A methionine sits amid a patch of nonpolar side chains and glycines, with arginines and a lysine around the rim. This is the binding site on the target, the tRNA(Arg) A34 adenosine deaminase TadA from Haladaptatus, and the binder is an 89-residue miniprotein. Every structure and every change in binding described here is computed, not measured.

Target sequence: MPDLDSLDHGKYVQRAIALAREAGERGDGPYGSILVRNDEIIMEETNRENTDDDLALHPELTLARRAERELSPEACKETVMYTSTEPCPMCAGGIAIAGLGAVVYSVSGKRAAEEFGGAPGVPCDEIFERKACDIDVVGGILEADGLALHRDFR

Starting binder: SALRGKDFSEDLKEDVYEVLYDEYIYDGDFSGSIDELVNAVIDVFEDYGYDLDDRDKDIIDFLVLGVLEDPDNYSEKYIKPFVDFARNF

Each trial edits the current lead, the best design so far, and is compared with it.

## Trial 1

Q: What does D61→N + N88→P do to the starting binder?

A: The modelled interaction gets much weaker. Binder D61, in helix 3, forms salt bridges with target R130 and K131, and N88, in helix 4, makes a backbone hydrogen bond to target R69. The variant cannot be placed reliably. Asparagine removes a complementary charge and proline can distort a helix, so either may be responsible.

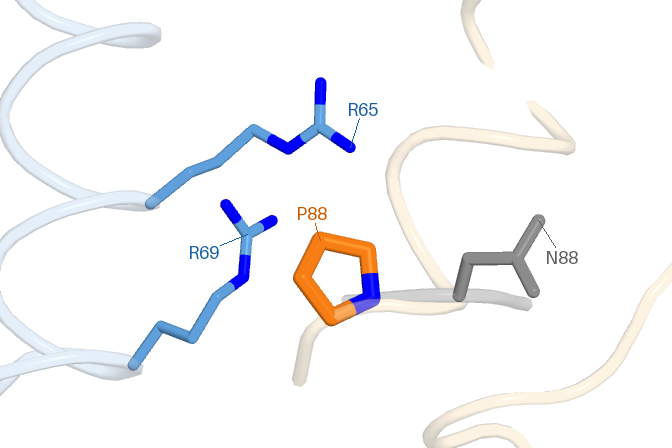
Binder N88→P beside target R65 and R69, with the old side chain gray, the new one orange and target residues blue. In every panel, a dashed line is a polar contact in that particular model; only those that persist from model to model count as bonds in the text.

## Trial 2

Q: How does D58→K + F85→L fare?

A: The pair is predicted to diminish binding sharply. Binder D58, in helix 3, pairs with target K131, while F85, in helix 4, rests against target L61 and R65. No trustworthy binding arrangement emerges. Lysine facing lysine plausibly repels, and leucine offers less surface than a ring, but these effects are not separated.

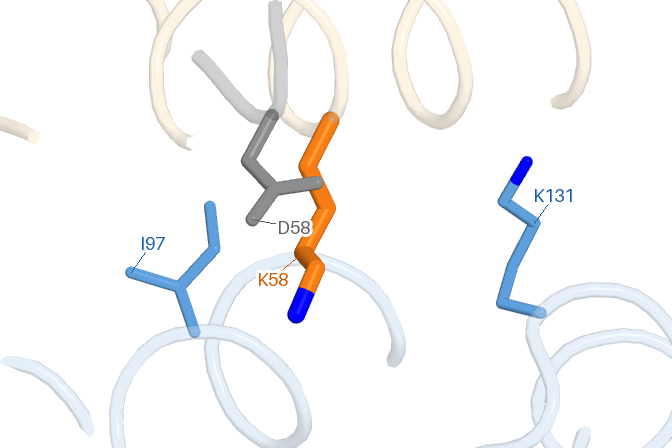
Binder D58→K with target I97 and K131.

## Trial 3

Q: What follows from E69→T, in helix 3?

A: The modelled interaction gets stronger, and this becomes the current lead. Threonine keeps the glutamate's contact with target C88 and adds a hydrogen bond to the backbone of target M90. Binder F30 gains contact with target V122, though binder R55 and D58 lose their salt bridges. A short, uncharged side chain probably suits this largely nonpolar spot better than a carboxylate.

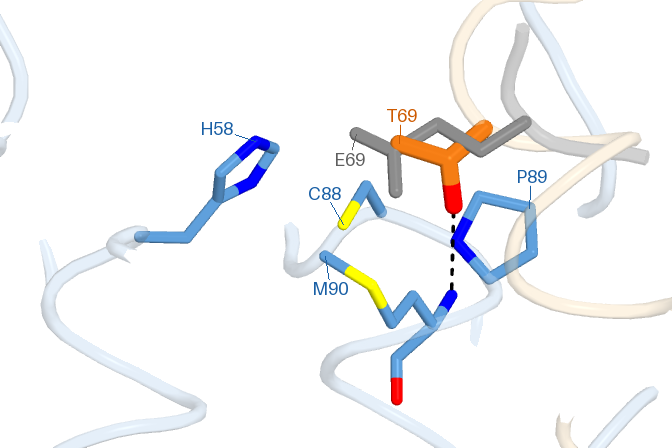
Binder E69→T with target H58, C88, P89 and M90.

## Trial 4

Q: What about F62→M + L65→T, both in helix 3?

A: This combination is predicted to be damaging. Position 62 trades target L61 and M90 for G93 and I97. Binder L65 lies against target P89 and I127 and shares a backbone hydrogen bond with M90, whereas threonine only grazes the surface. The binder shifts and loses the contacts of its T69. Reduced hydrophobic bulk is a likely cause.

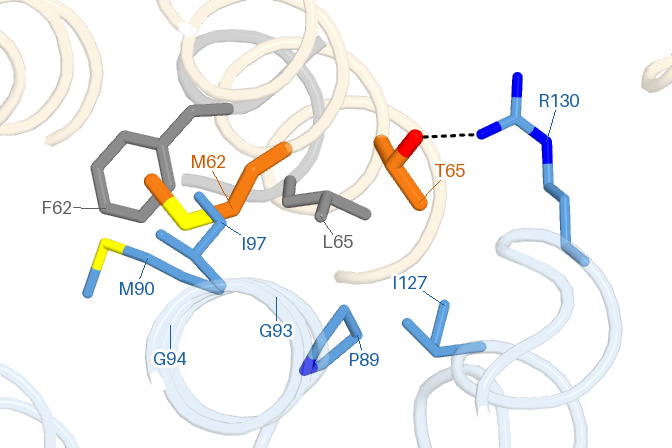
Binder F62→M + L65→T with target P89, M90, G93, G94, I97, I127 and R130.

## Trial 5

Q: How does the lead respond to F30→N + L65→F?

A: Predicted binding falls steeply. Binder F30, in a loop, touches target V122, and L65 fits against target P89 and I127. The variant has no dependable placement. Asparagine gives up nonpolar surface and phenylalanine may crowd the leucine's space, but neither is tested alone.

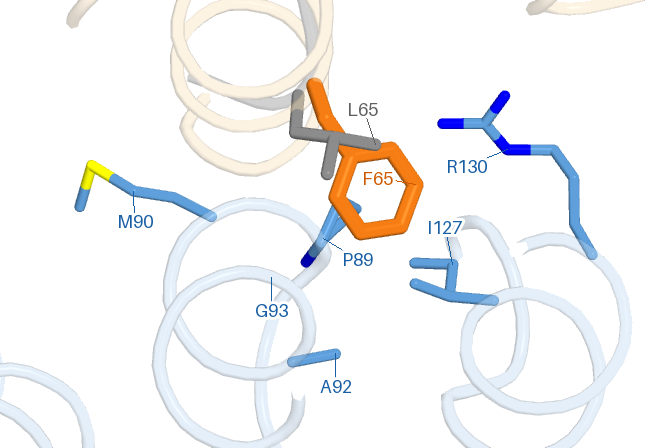
Binder L65→F laid onto the earlier pose, with target P89, M90, A92, G93, I127 and R130.

## Trial 6

Q: What is the effect of F62→E + F89→I?

A: The modelled interaction becomes far weaker. Binder F62 meets target L61 and M90, and the terminal F89 meets target L61, R65 and I97. The variant sits differently, with neither replacement holding a steady contact. A carboxylate probably suits the nonpolar patch poorly, and isoleucine may not cover what the ring did.

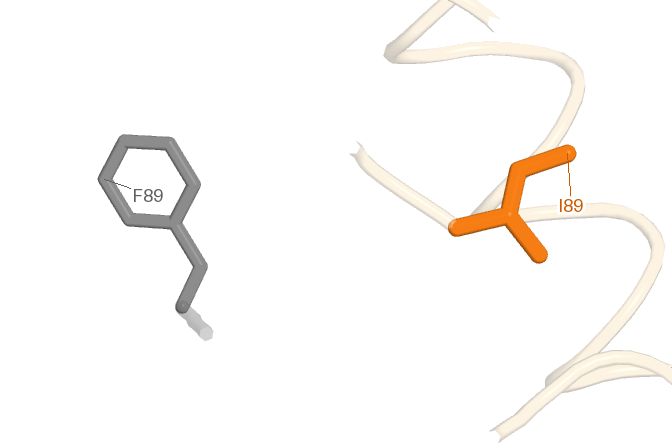
Binder F89→I, with the old binder laid onto the new pose and no target residue near enough to draw.

## Trial 7

Q: What does N88→L do by itself?

A: It is predicted to diminish binding. The asparagine only brushes target R65, while leucine settles against target L61 and R65. However, the binder shifts: its F62 leaves target L61 and M90, and its F30 leaves V122. Those losses seem to outweigh both the new packing and the salt bridges gained by binder R4, R55 and D58.

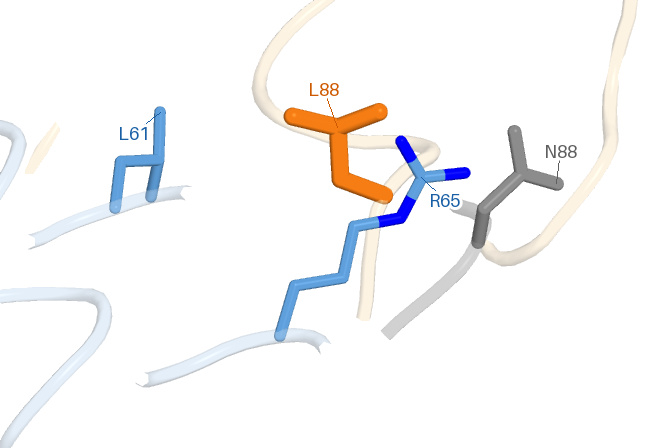
Binder N88→L with target L61 and R65.

## Trial 8

Q: How does I34→L + T69→S compare with the lead?

A: In the model, binding is much weaker. Leucine at 34, in helix 2, still lies against target R130. Serine at 69 moves to target P89 and G121, giving up the threonine's contact with C88 and hydrogen bond to M90. Binder F30 and F62 also lose their earlier partners. The shifted pose may explain the drop, but which edit drives it is unclear.

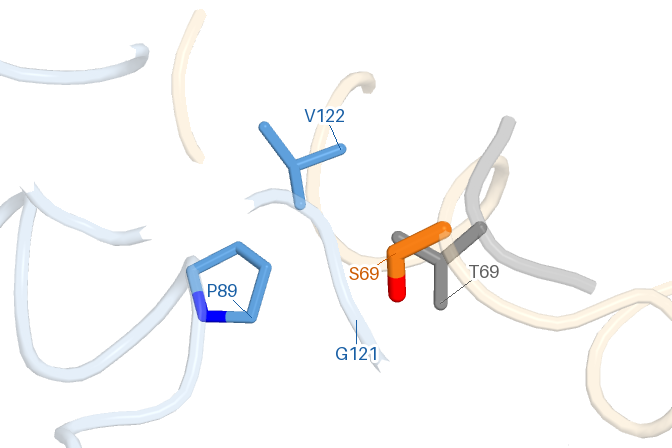
Binder T69→S, with the old binder laid onto the new pose, beside target P89, G121 and V122.

## Trial 9

Q: What happens with I34→V + D35→K, in helix 2?

A: The edits are predicted to be severely damaging. In the lead, both residues engage target R130, I34 by packing and D35 by a salt bridge. The variant finds no convincing position. Charge repulsion from the lysine is a plausible reason, though the shorter valine could contribute.

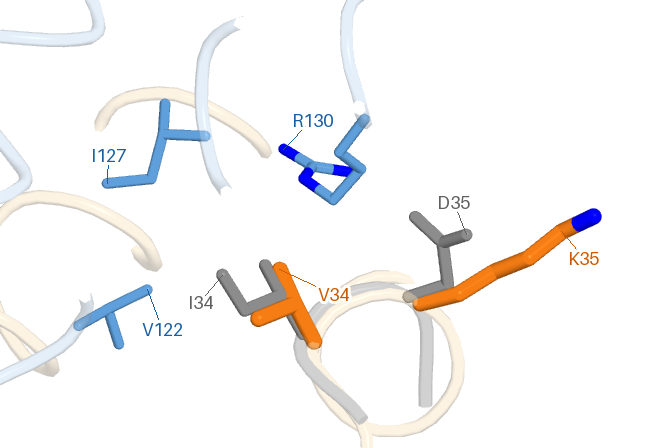
Binder I34→V + D35→K laid onto the earlier pose, with target V122, I127 and R130.

## Trial 10

Q: What is the result of I34→E + D61→F?

A: The modelled interaction weakens. Binder E34 replaces packing against target R130 with a salt bridge to it. Binder F61 leans on target K131 but cannot keep the aspartate's bridges to R130 and K131. The pose shifts, drawing binder F62 off target L61 and M90. Relocating the negative charge apparently does not make up for these losses.

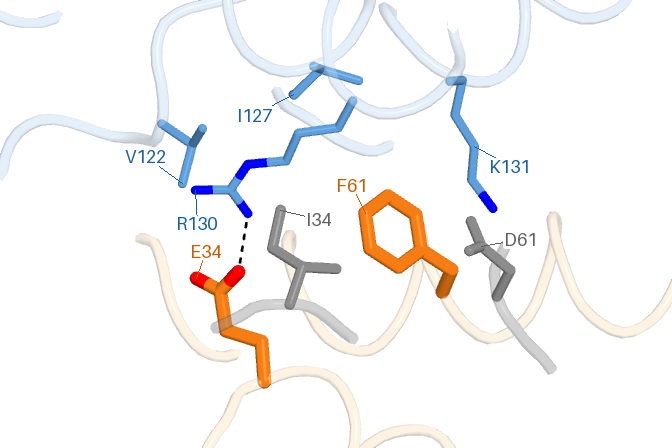
Binder I34→E + D61→F with target V122, I127, R130 and K131.

## Trial 11

Q: What does N88→Y + F89→Q do at the C-terminus?

A: The pair is predicted to be tolerated, with essentially no change, and the lead stands. Tyrosine loses the asparagine's faint contact with target R65. Glutamine gives up the ring's contacts with target L61 and R65, but keeps I97 and hydrogen bonds to target E68. The polar contact may offset the lost packing.

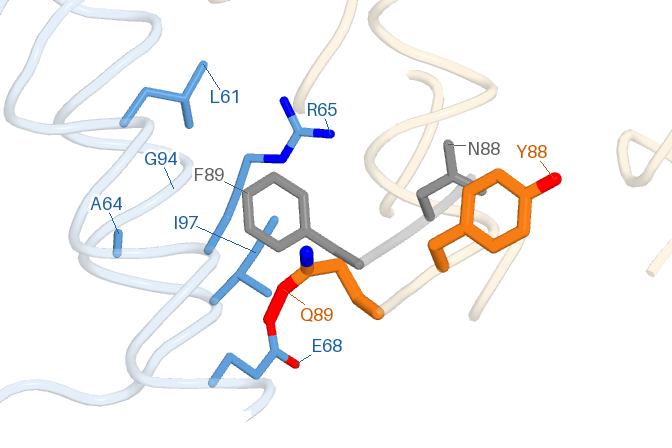
Binder N88→Y + F89→Q with target L61, A64, R65, E68, G94 and I97.

## Trial 12

Q: What comes of L68→K, in helix 3?

A: This single edit is predicted to diminish binding greatly. Leucine rests on target P89, whereas lysine has no lasting partner. The binder shifts, and its F30 and F62 lose their contacts with target V122, L61 and M90. A charged side chain probably cannot replace the nonpolar contact, and salt bridges gained elsewhere do not compensate.

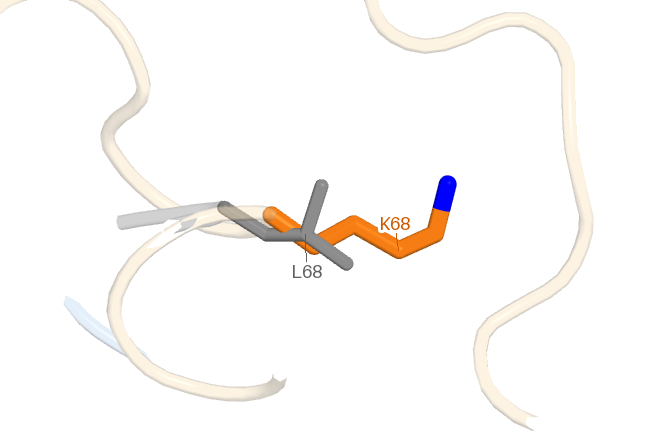
Binder L68→K, with the old binder laid onto the new pose and no target residue near enough to draw.

## Trial 13

Q: How does N88→L + F89→W fare?

A: Together they are predicted to boost binding, and both enter the current lead. Binder L88 lies against target R65 and makes a backbone hydrogen bond to R69. Tryptophan keeps the phenylalanine's contacts with target L61, R65 and I97 and also reaches E68 and G94. Binder R55 and D58 regain their salt bridges, while F30 leaves target V122. Since N88→L alone weakens the modelled interaction in trial 7, the broader ring appears to make the difference in this setting.

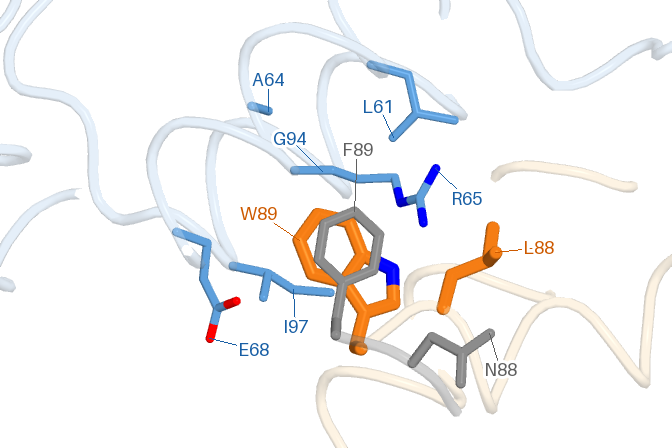
Binder N88→L + F89→W with target L61, A64, R65, E68, G94 and I97.

## Trial 14

Q: What does I34→R + D35→G do to this lead?

A: The modelled interaction gets far weaker. Binder I34 and D35 both hold target R130 in the lead, and the variant cannot be positioned with confidence. Arginine brings a like charge, while glycine removes the acid and may loosen helix 2. As in trial 9, a more positive surface seems ill suited here.

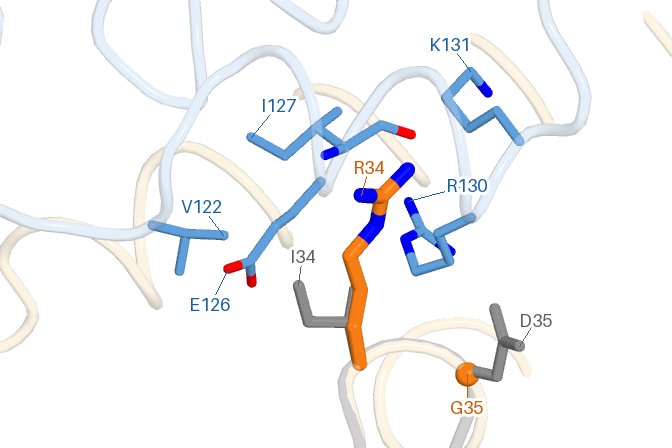
Binder I34→R + D35→G laid onto the earlier pose, with target V122, E126, I127, R130 and K131.

## Trial 15

Q: What about G5→D + Y74→Q, both in loops?

A: The modelled interaction gets much stronger, and both edits are carried forward. Glycine has no steady contact, whereas aspartate forms salt bridges with target R65 and R69. Glutamine drops the tyrosine's slight contact with target M90. The binder shifts, bringing its R4 against target R69 and its I59 against I97, while its D61 leaves R130 and its F62 leaves L61 and M90. The new charge pairing is the likeliest explanation, though neither edit is isolated.

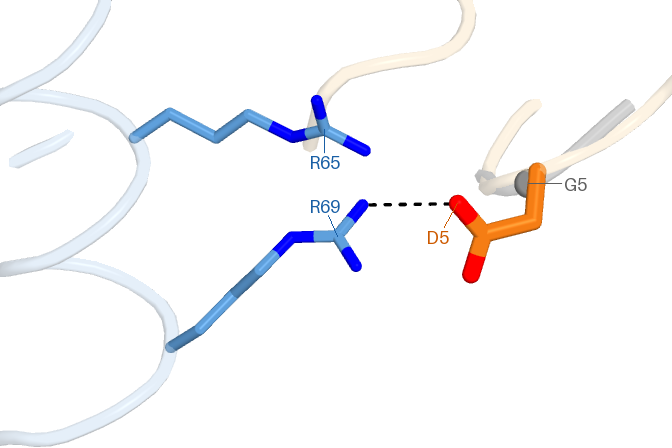
Binder G5→D, with the old binder laid onto the new pose, beside target R65 and R69.

## Trial 16

Q: What is the effect of T69→S + W89→F?

A: Predicted binding stays about level, so the lead is kept. In this pose, binder T69 touches target P89, V122 and I127, with a backbone hydrogen bond to V122. Serine loses only I127. Phenylalanine reaches the same target residues as tryptophan, suggesting that either ring now serves.

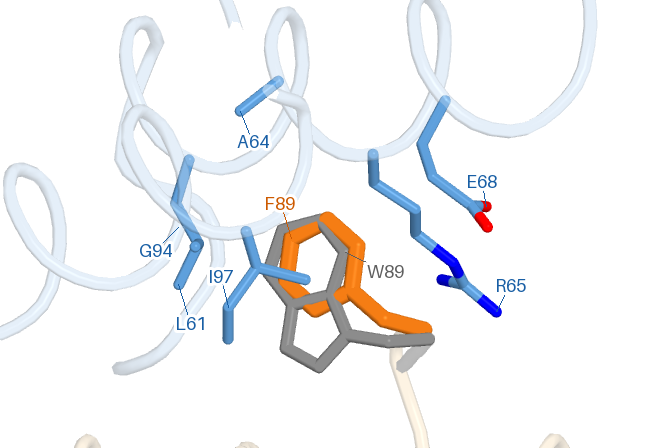
Binder W89→F with target L61, A64, R65, E68, G94 and I97.

## Trial 17

Q: How does R55→Y + R87→K turn out?

A: It is predicted to be damaging. Binder R55, in helix 3, forms a salt bridge with target E68, which tyrosine exchanges for a hydrogen bond and contact with target I97. Binder R87, in helix 4, lies near the like charge of target R65, while lysine just skims R69. The lost salt bridge is the more probable cause.

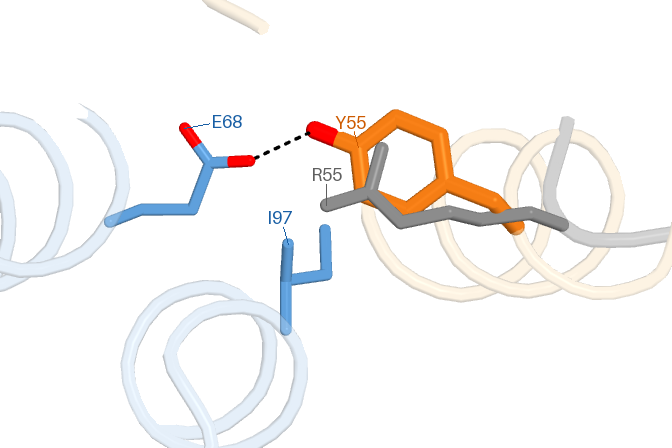
Binder R55→Y with target E68 and I97.

## Trial 18

Q: What does F85→L do alone?

A: Modelled binding drops sharply. The phenylalanine now spans target L61, M90, G93, G94 and I97, whereas leucine makes only glancing contact with A56 and M90. Binder R4 and D5 also lose their salt bridges to target E68 and R65. The flat ring probably fills the space over the glycines in a way leucine cannot.

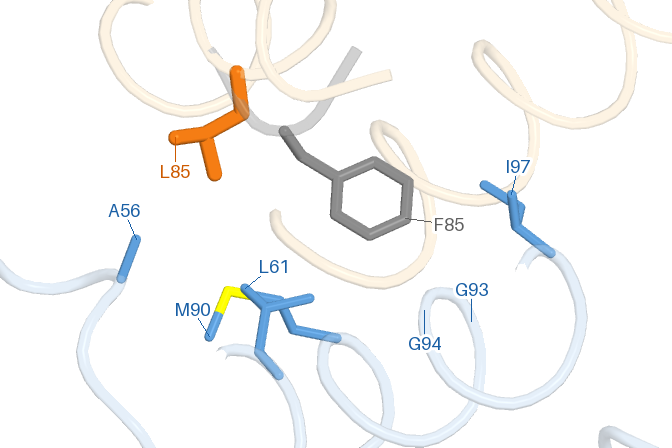
Binder F85→L with target A56, L61, M90, G93, G94 and I97.

## What this target wants

The best design is the lead from trial 15, carrying G5→D + E69→T + Y74→Q + N88→L + F89→W. It is predicted to bind far more strongly than the start, with a confidently modelled interface.

Final binder: SALRDKDFSEDLKEDVYEVLYDEYIYDGDFSGSIDELVNAVIDVFEDYGYDLDDRDKDIIDFLVLGVLTDPDNQSEKYIKPFVDFARLW

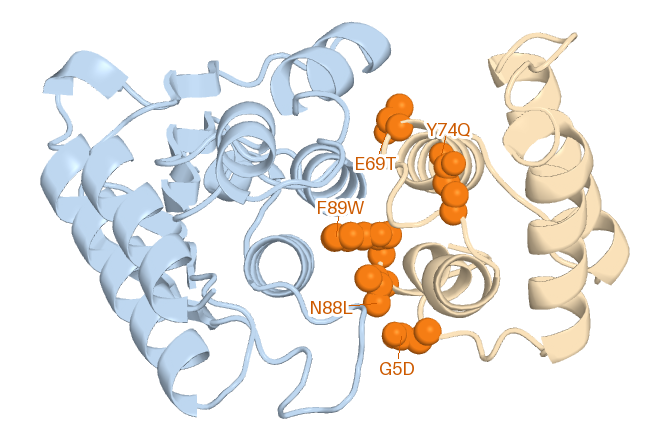
The final complex, with the target pale blue, the binder pale orange and side chains that differ from the start as orange spheres.

The predictions favor a hydrophobic center. Binder F85 over target L61, M90, G93, G94 and I97 has the clearest support, with F62 and L65 extending the packing toward target I127 and K131. Position 89 does well with tryptophan or phenylalanine, though glutamine is tolerated in one earlier pairing. Position 69 favors a short, uncharged residue such as threonine.

Around the rim, they favor complementary charges: binder D5 toward target R65 and R69, D35 toward R130, D58 and D61 toward K131, and R55 toward E68. Most of this evidence comes from paired edits, so individual contributions are uncertain.

They argue against shrinking binder F85 to leucine, putting charge at nonpolar positions such as 62 and 68, and facing target R130 or K131 with positive side chains. Added contacts, as with N88→L alone, can still lower predicted binding when the binder shifts and gives up packing elsewhere.